Tuning a nanobody against a Bet v I/major latex protein domain

How do you grip a surface that is part exposed backbone, part charge and part grease? This site, on a Bet v I/major latex protein domain-containing protein from Pentapetalae, offers a beta strand in which charged and hydrophobic side chains alternate, beside a helix that also carries both kinds. A binder has to make up for the water it strips from each polar group.

The target sequence is: MGVTGKLEVEVDIKCHGDLFHELFGKKPHHLPNITPDKVHICNAHEGDFGKPGSVISWDYTLDGKKCVAKEIVEAIDEENKSVRFKIIEGDLLKEFKCLTISVHVIPRGEETAVKWLAEFEKIADDGPYPTKIMDFCISITKDIEDHHLKA

The starting nanobody is: EVQLQASGGGLVQAGGSLRLSCAASGRITSRNLFAWFRQAPGKEREFVTAINARGTVSSYTDSVKGRFTISRDNAKNTVYLEMNSLKPEDTAVYYCATVPSFMPLADILNGKFDYWGQGTQVTVSS

Folding the sequences together gives this model.
Amino acid sequence: MGVTGKLEVEVDIKCHGDLFHELFGKKPHHLPNITPDKVHICNAHEGDFGKPGSVISWDYTLDGKKCVAKEIVEAIDEENKSVRFKIIEGDLLKEFKCLTISVHVIPRGEETAVKWLAEFEKIADDGPYPTKIMDFCISITKDIEDHHLKA
Amino acid sequence: EVQLQASGGGLVQAGGSLRLSCAASGRITSRNLFAWFRQAPGKEREFVTAINARGTVSSYTDSVKGRFTISRDNAKNTVYLEMNSLKPEDTAVYYCATVPSFMPLADILNGKFDYWGQGTQVTVSS
């Protein structure tokens, strides 16, 4: 039995939140164009982008190391502007038995918050919390914001 | 220099509520990250929750989520922890801490903050 828990972080952004929900919910394959030094490849292995149940693969760089992940899109919630991904293969599962990552867009008047939630079970009780992947999510959130504000 | 004064602790029955305050003075900006930590008797100090320059950083464990809420008053440079549905396991000295800006989550969880308050005792009786 490993330690289970949740880690969540909100990031305030100045661009419209619908851009974030559309990106992660329908067009995740656009991320390599937005933040190519961090996210290199996004492919649909089963199903299509924008559909729950689809299987998406990622090639990315975290802490200077090239990584891979494969995930199932478990849910896309258009009303609450959230997307949930269950990690099924890749480097993240070297430290976690289970890992689900969700992104939520929360309106705050003229500004928006992007909330990232990791739900996990560690392989080892003294293993790390998913801080590195969550810092990665924060970093790509800032890159997405920068891309849209410069356009 | 920065000084932090944590207050609002006390003795409360299980199921009760408390509001902790952390008043900050000195070189504080809207970009400062504030956090609450707690240390129960015989235990290591643990992260509870944090709030960044523009919003709320929610707690990252189920043990306090939905029961504890962090907020801040920028005009008073004061951070609050609203504690509801208190349990005996919440008994601890609660510390507030701050750092000039956001930092990696591992550093937040490990308490790598520049300034710390003296703490305020919360005791929850069964």

Residues are numbered sequentially along each chain, without an antibody numbering scheme. Every structure and binding change here comes from computation, and none has been measured.

At the start, the nanobody's framework holds target Lys6 through a backbone hydrogen bond from Tyr60 and a salt bridge from Asp62. In its CDR3 loop, Leu105 nestles among target Val9, Thr131, Met134, Asp135 and Ile138, and its backbone hydrogen bonds to Asp135. Binder Ala106 and Leu109 rest on target Thr131 and Tyr129, respectively. Each mutant is built from, and compared with, the best nanobody so far, called the working design.

With glycine in place of Thr56 and isoleucine in place of Leu109, the predicted interaction with the target suffers. Position 56, in CDR2, only grazes target Glu10 either way, while position 109 shifts from target Tyr129 to Leu7. A floppier backbone or the lost aromatic contact could be responsible.

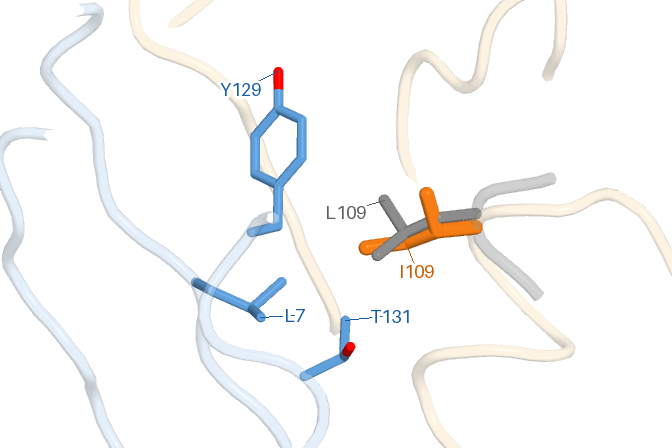
Isoleucine (orange) in place of Leu109 (gray), with target Leu7, Tyr129 and Thr131 in blue. Only one of the repeated predictions is pictured each time, with dashes for its possible hydrogen bonds; some don't hold up in repeat predictions, and the text doesn't count them.

Serine in place of Val99 appears to improve modelled binding. Neither residue at this CDR3 position keeps a lasting contact with the target, but binder Leu109 now reaches target Leu7, so the effect may be indirect, through the shape of the loop. This mutant becomes the working design.

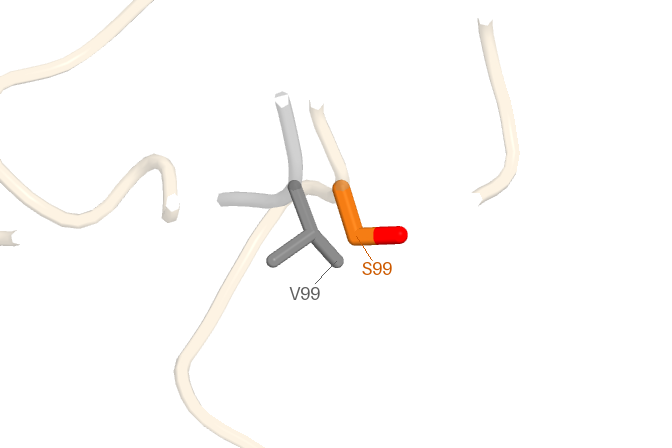
Serine in place of Val99, with no target residue near enough to draw.

With valine in place of Gly55 and isoleucine in place of Met103, predicted binding is improved. Where the CDR2 glycine only brushed target Glu10, valine settles against target Val11. Position 103 has no steady contact before or after. Binder Phe102 also gains a contact with target Ile138, and binder Arg54 no longer crowds the like charge of target Lys142. The new hydrophobic pairing is a plausible cause, though the substitutions cannot be credited separately. Both are carried forward.

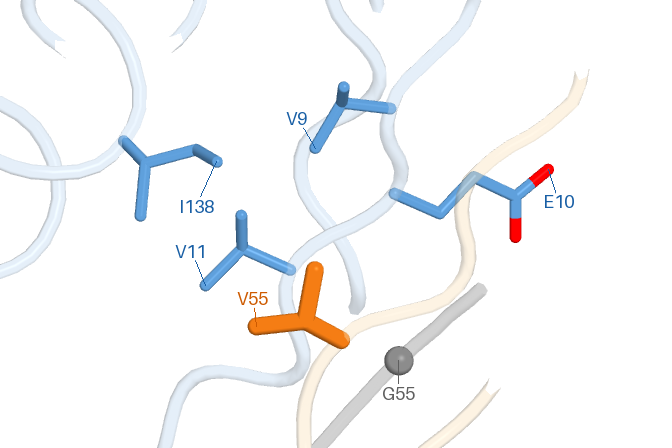
Valine in place of Gly55, with target Val9, Glu10, Val11 and Ile138.

Given lysine in place of Leu105 and methionine in place of Leu109, the nanobody is predicted to bind far more weakly. No reliable bound arrangement emerges, so there are no new contacts to read. Burying a charge in the largely nonpolar spot that Leu105 occupied would probably be costly, though the methionine may contribute.

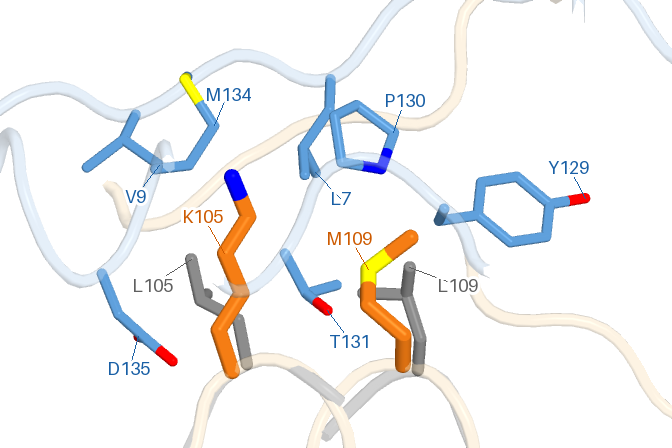
Lysine in place of Leu105 and methionine in place of Leu109, laid onto the earlier design's pose beside target Val9, Tyr129, Thr131, Met134 and Asp135.

With phenylalanine in place of Thr56 and methionine in place of Leu105, the computed interaction suffers badly. In the working design, Thr56 forms a backbone hydrogen bond with target Glu10. Phenylalanine loses it and merely skims target Glu8 and Val9. Methionine keeps the helix contacts but trades target Val9 for Leu7, and binder Val57 also loses Val9. Together, the substitutions seem to loosen the hold on the strand.

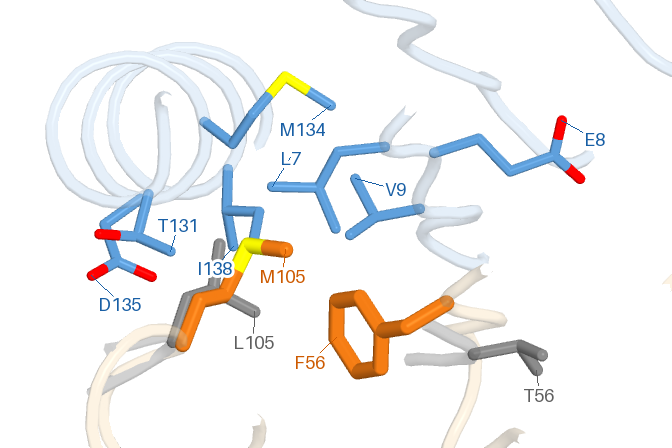
Methionine in place of Leu105 and phenylalanine in place of Thr56, with target Leu7, Glu8, Val9, Met134 and Asp135.

Isoleucine in place of Thr56, together with glutamate in place of Leu109, appears to impair modelled binding. Isoleucine keeps the backbone bond to target Glu10. Glutamate still lies against target Tyr129 and adds Thr131, which binder Ala106 loses. A carboxylate may be poorly suited to a partly buried place that leucine filled.

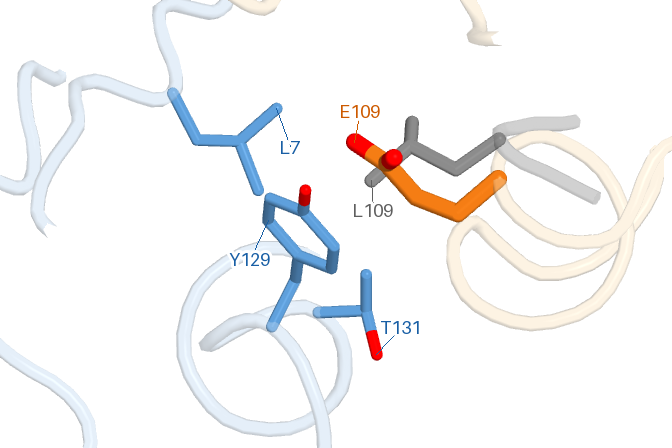
Glutamate in place of Leu109, with target Leu7, Tyr129 and Thr131.

With asparagine in place of Arg54, predicted binding is preserved. This CDR2 position gives up a salt bridge to target Glu145 and an extra hydrogen bond to the backbone of target Asp12, while its backbone-to-backbone bond with Asp12 survives. The lost interactions may add little, as is common where water competes for charges. The working design keeps arginine.

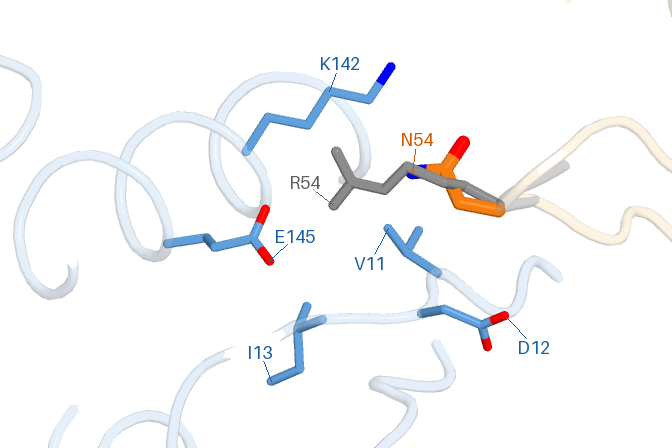
Asparagine in place of Arg54, with target Asp12, Lys142 and Glu145.

Given asparagine in place of Pro104, the nanobody is expected to bind about as strongly as before. Both residues make only glancing contact with target Asp135, and CDR3 seems not to need proline's rigidity here. The substitution is not kept.

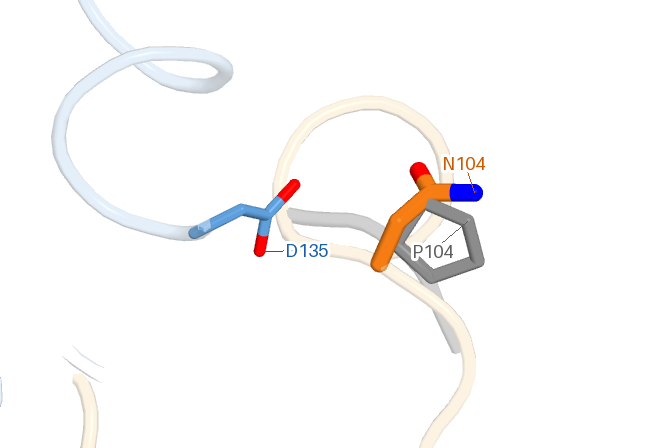
Asparagine in place of Pro104, beside target Asp135.

With tryptophan in place of Arg54 and threonine in place of Val57, the predicted interaction suffers greatly. Tryptophan loses the same bonds that asparagine did, so their loss alone is an unlikely explanation. Threonine stays against target Val9 and adds a hydrogen bond to the backbone of target Glu8, but binder Val55 comes away from target Val11. The bulky ring, the new hydroxyl beside a nonpolar patch, or both may be responsible.

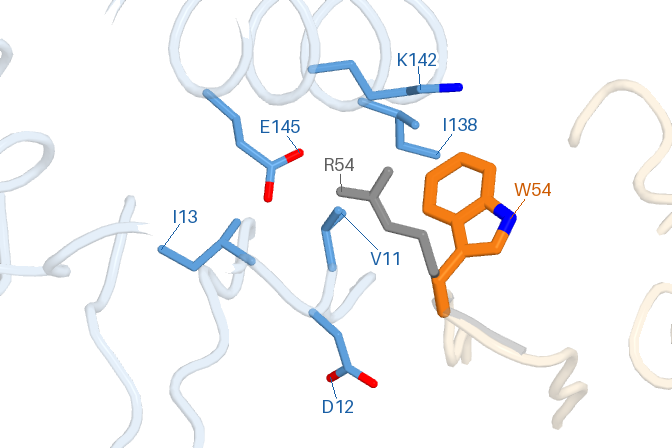
Tryptophan in place of Arg54, with target Val11, Asp12, Lys142 and Glu145.

Phenylalanine in place of both Leu105 and Leu109 appears to impair computed binding severely. Both rings reach target Leu7, and binder Ala106 gains a backbone hydrogen bond to target Asp135. However, binder Val55, Phe102 and Ala106 lose their packing against target Val11, Ile138 and Thr131, respectively. The larger side chains may prop the surfaces apart.

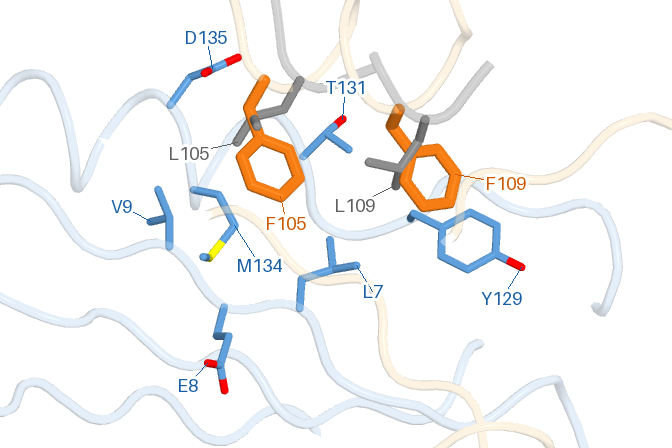
Phenylalanine in place of Leu105 and Leu109, with target Leu7, Val9, Tyr129, Thr131 and Met134.

With aspartate in place of Ala53, predicted binding is improved. Old and new residues alike, in CDR2, only graze target Asp12, so the contacts do not explain the gain. Aspartate joins the working design.

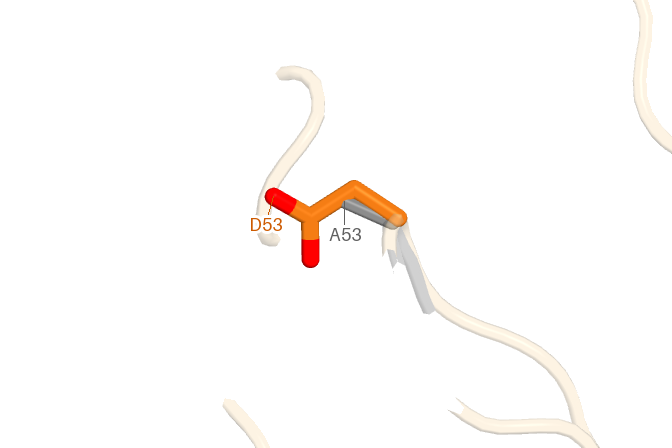
Aspartate in place of Ala53, with no target residue close enough to show.

Given isoleucine in place of Thr56, this time alone, the nanobody is predicted to bind about as strongly as before. Both side chains branch at the beta carbon, which suits a strand, and the backbone bond to target Glu10 persists. This suggests that glutamate at binder position 109 caused the earlier paired loss. Threonine stays.

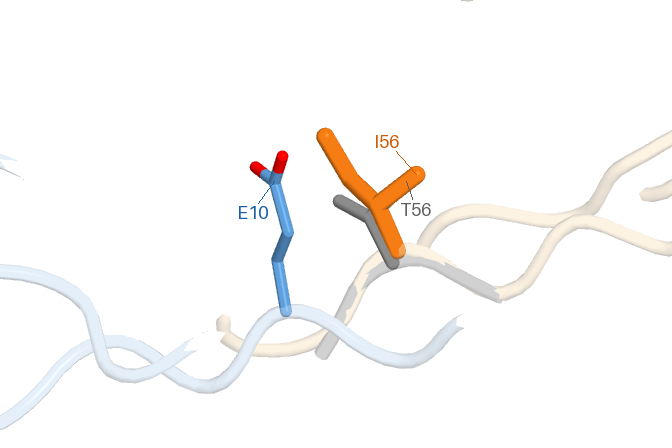
Isoleucine in place of Thr56, beside target Glu10.

With leucine in place of Phe102, the modelled interaction is essentially unaffected. The smaller CDR3 side chain leaves target Ile138 and just brushes Lys142, but binder Leu105 picks up Ile138, perhaps compensating. The working design retains phenylalanine.

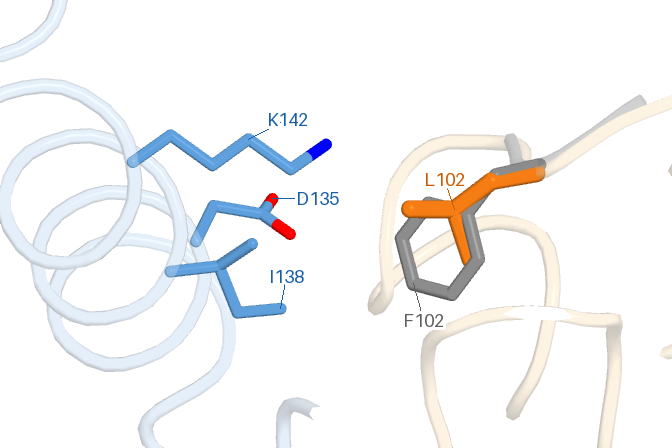
Leucine in place of Phe102, with target Asp135, Ile138 and Lys142.

Aspartate in place of Ser58 appears to impair predicted binding. The backbone bond from this CDR2 position to target Glu8 remains, but now two negative side chains sit close together. Their repulsion probably outweighs a new contact between binder Leu109 and target Thr131.

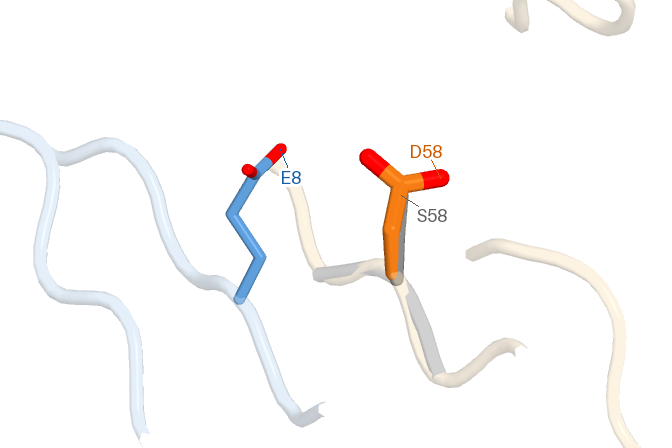
Aspartate in place of Ser58, beside target Glu8.

With alanine in place of Ser59, computed binding is preserved. The CDR2 serine skims target Lys6, Leu7 and Tyr129, whereas alanine rests on Tyr129, and binder Leu105 adds target Ile138. The extra packing brings no clear benefit, and serine stays.

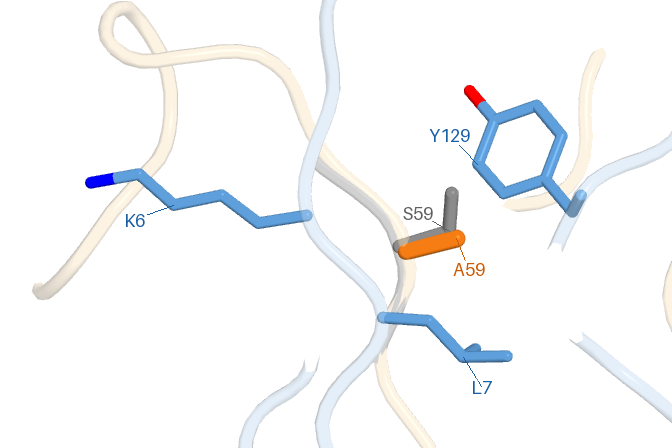
Alanine in place of Ser59, with target Lys6, Leu7 and Tyr129.

The best design overall carries aspartate in place of Ala53, valine in place of Gly55, serine in place of Val99 and isoleucine in place of Met103. It is predicted to bind far better than the starting nanobody.

Its sequence is: EVQLQASGGGLVQAGGSLRLSCAASGRITSRNLFAWFRQAPGKEREFVTAINDRVTVSSYTDSVKGRFTISRDNAKNTVYLEMNSLKPEDTAVYYCATSPSFIPLADILNGKFDYWGQGTQVTVSS

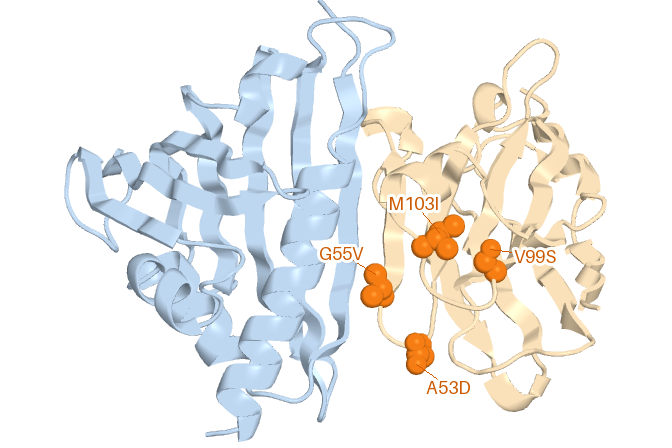
The final complex, with the target pale blue, the nanobody pale orange and the changed side chains as orange spheres.

The predictions favor a binder that pairs with the target's strand, backbone to backbone: binder positions 54, 56, 58 and 60 meet target Asp12, Glu10, Glu8 and Lys6, with a salt bridge from binder Asp62 at the Lys6 end. Arginine or asparagine serves at 54, and threonine or isoleucine at 56, while 58 prefers serine to a negative charge. Moderately sized hydrophobic groups do much of the rest, with binder Val55 and Val57 on target Val11 and Val9, Leu105 between strand and helix, and Leu109 on target Tyr129. Binder position 102 accepts phenylalanine or leucine, and Asp53 and Ser99 are favored despite little or no direct contact.

The other warnings come from paired substitutions and are less certain. The predictions discourage charges or aromatic rings at binder positions 105 and 109, glycine or phenylalanine at 56, and combinations that pull the CDR2 valines off the strand.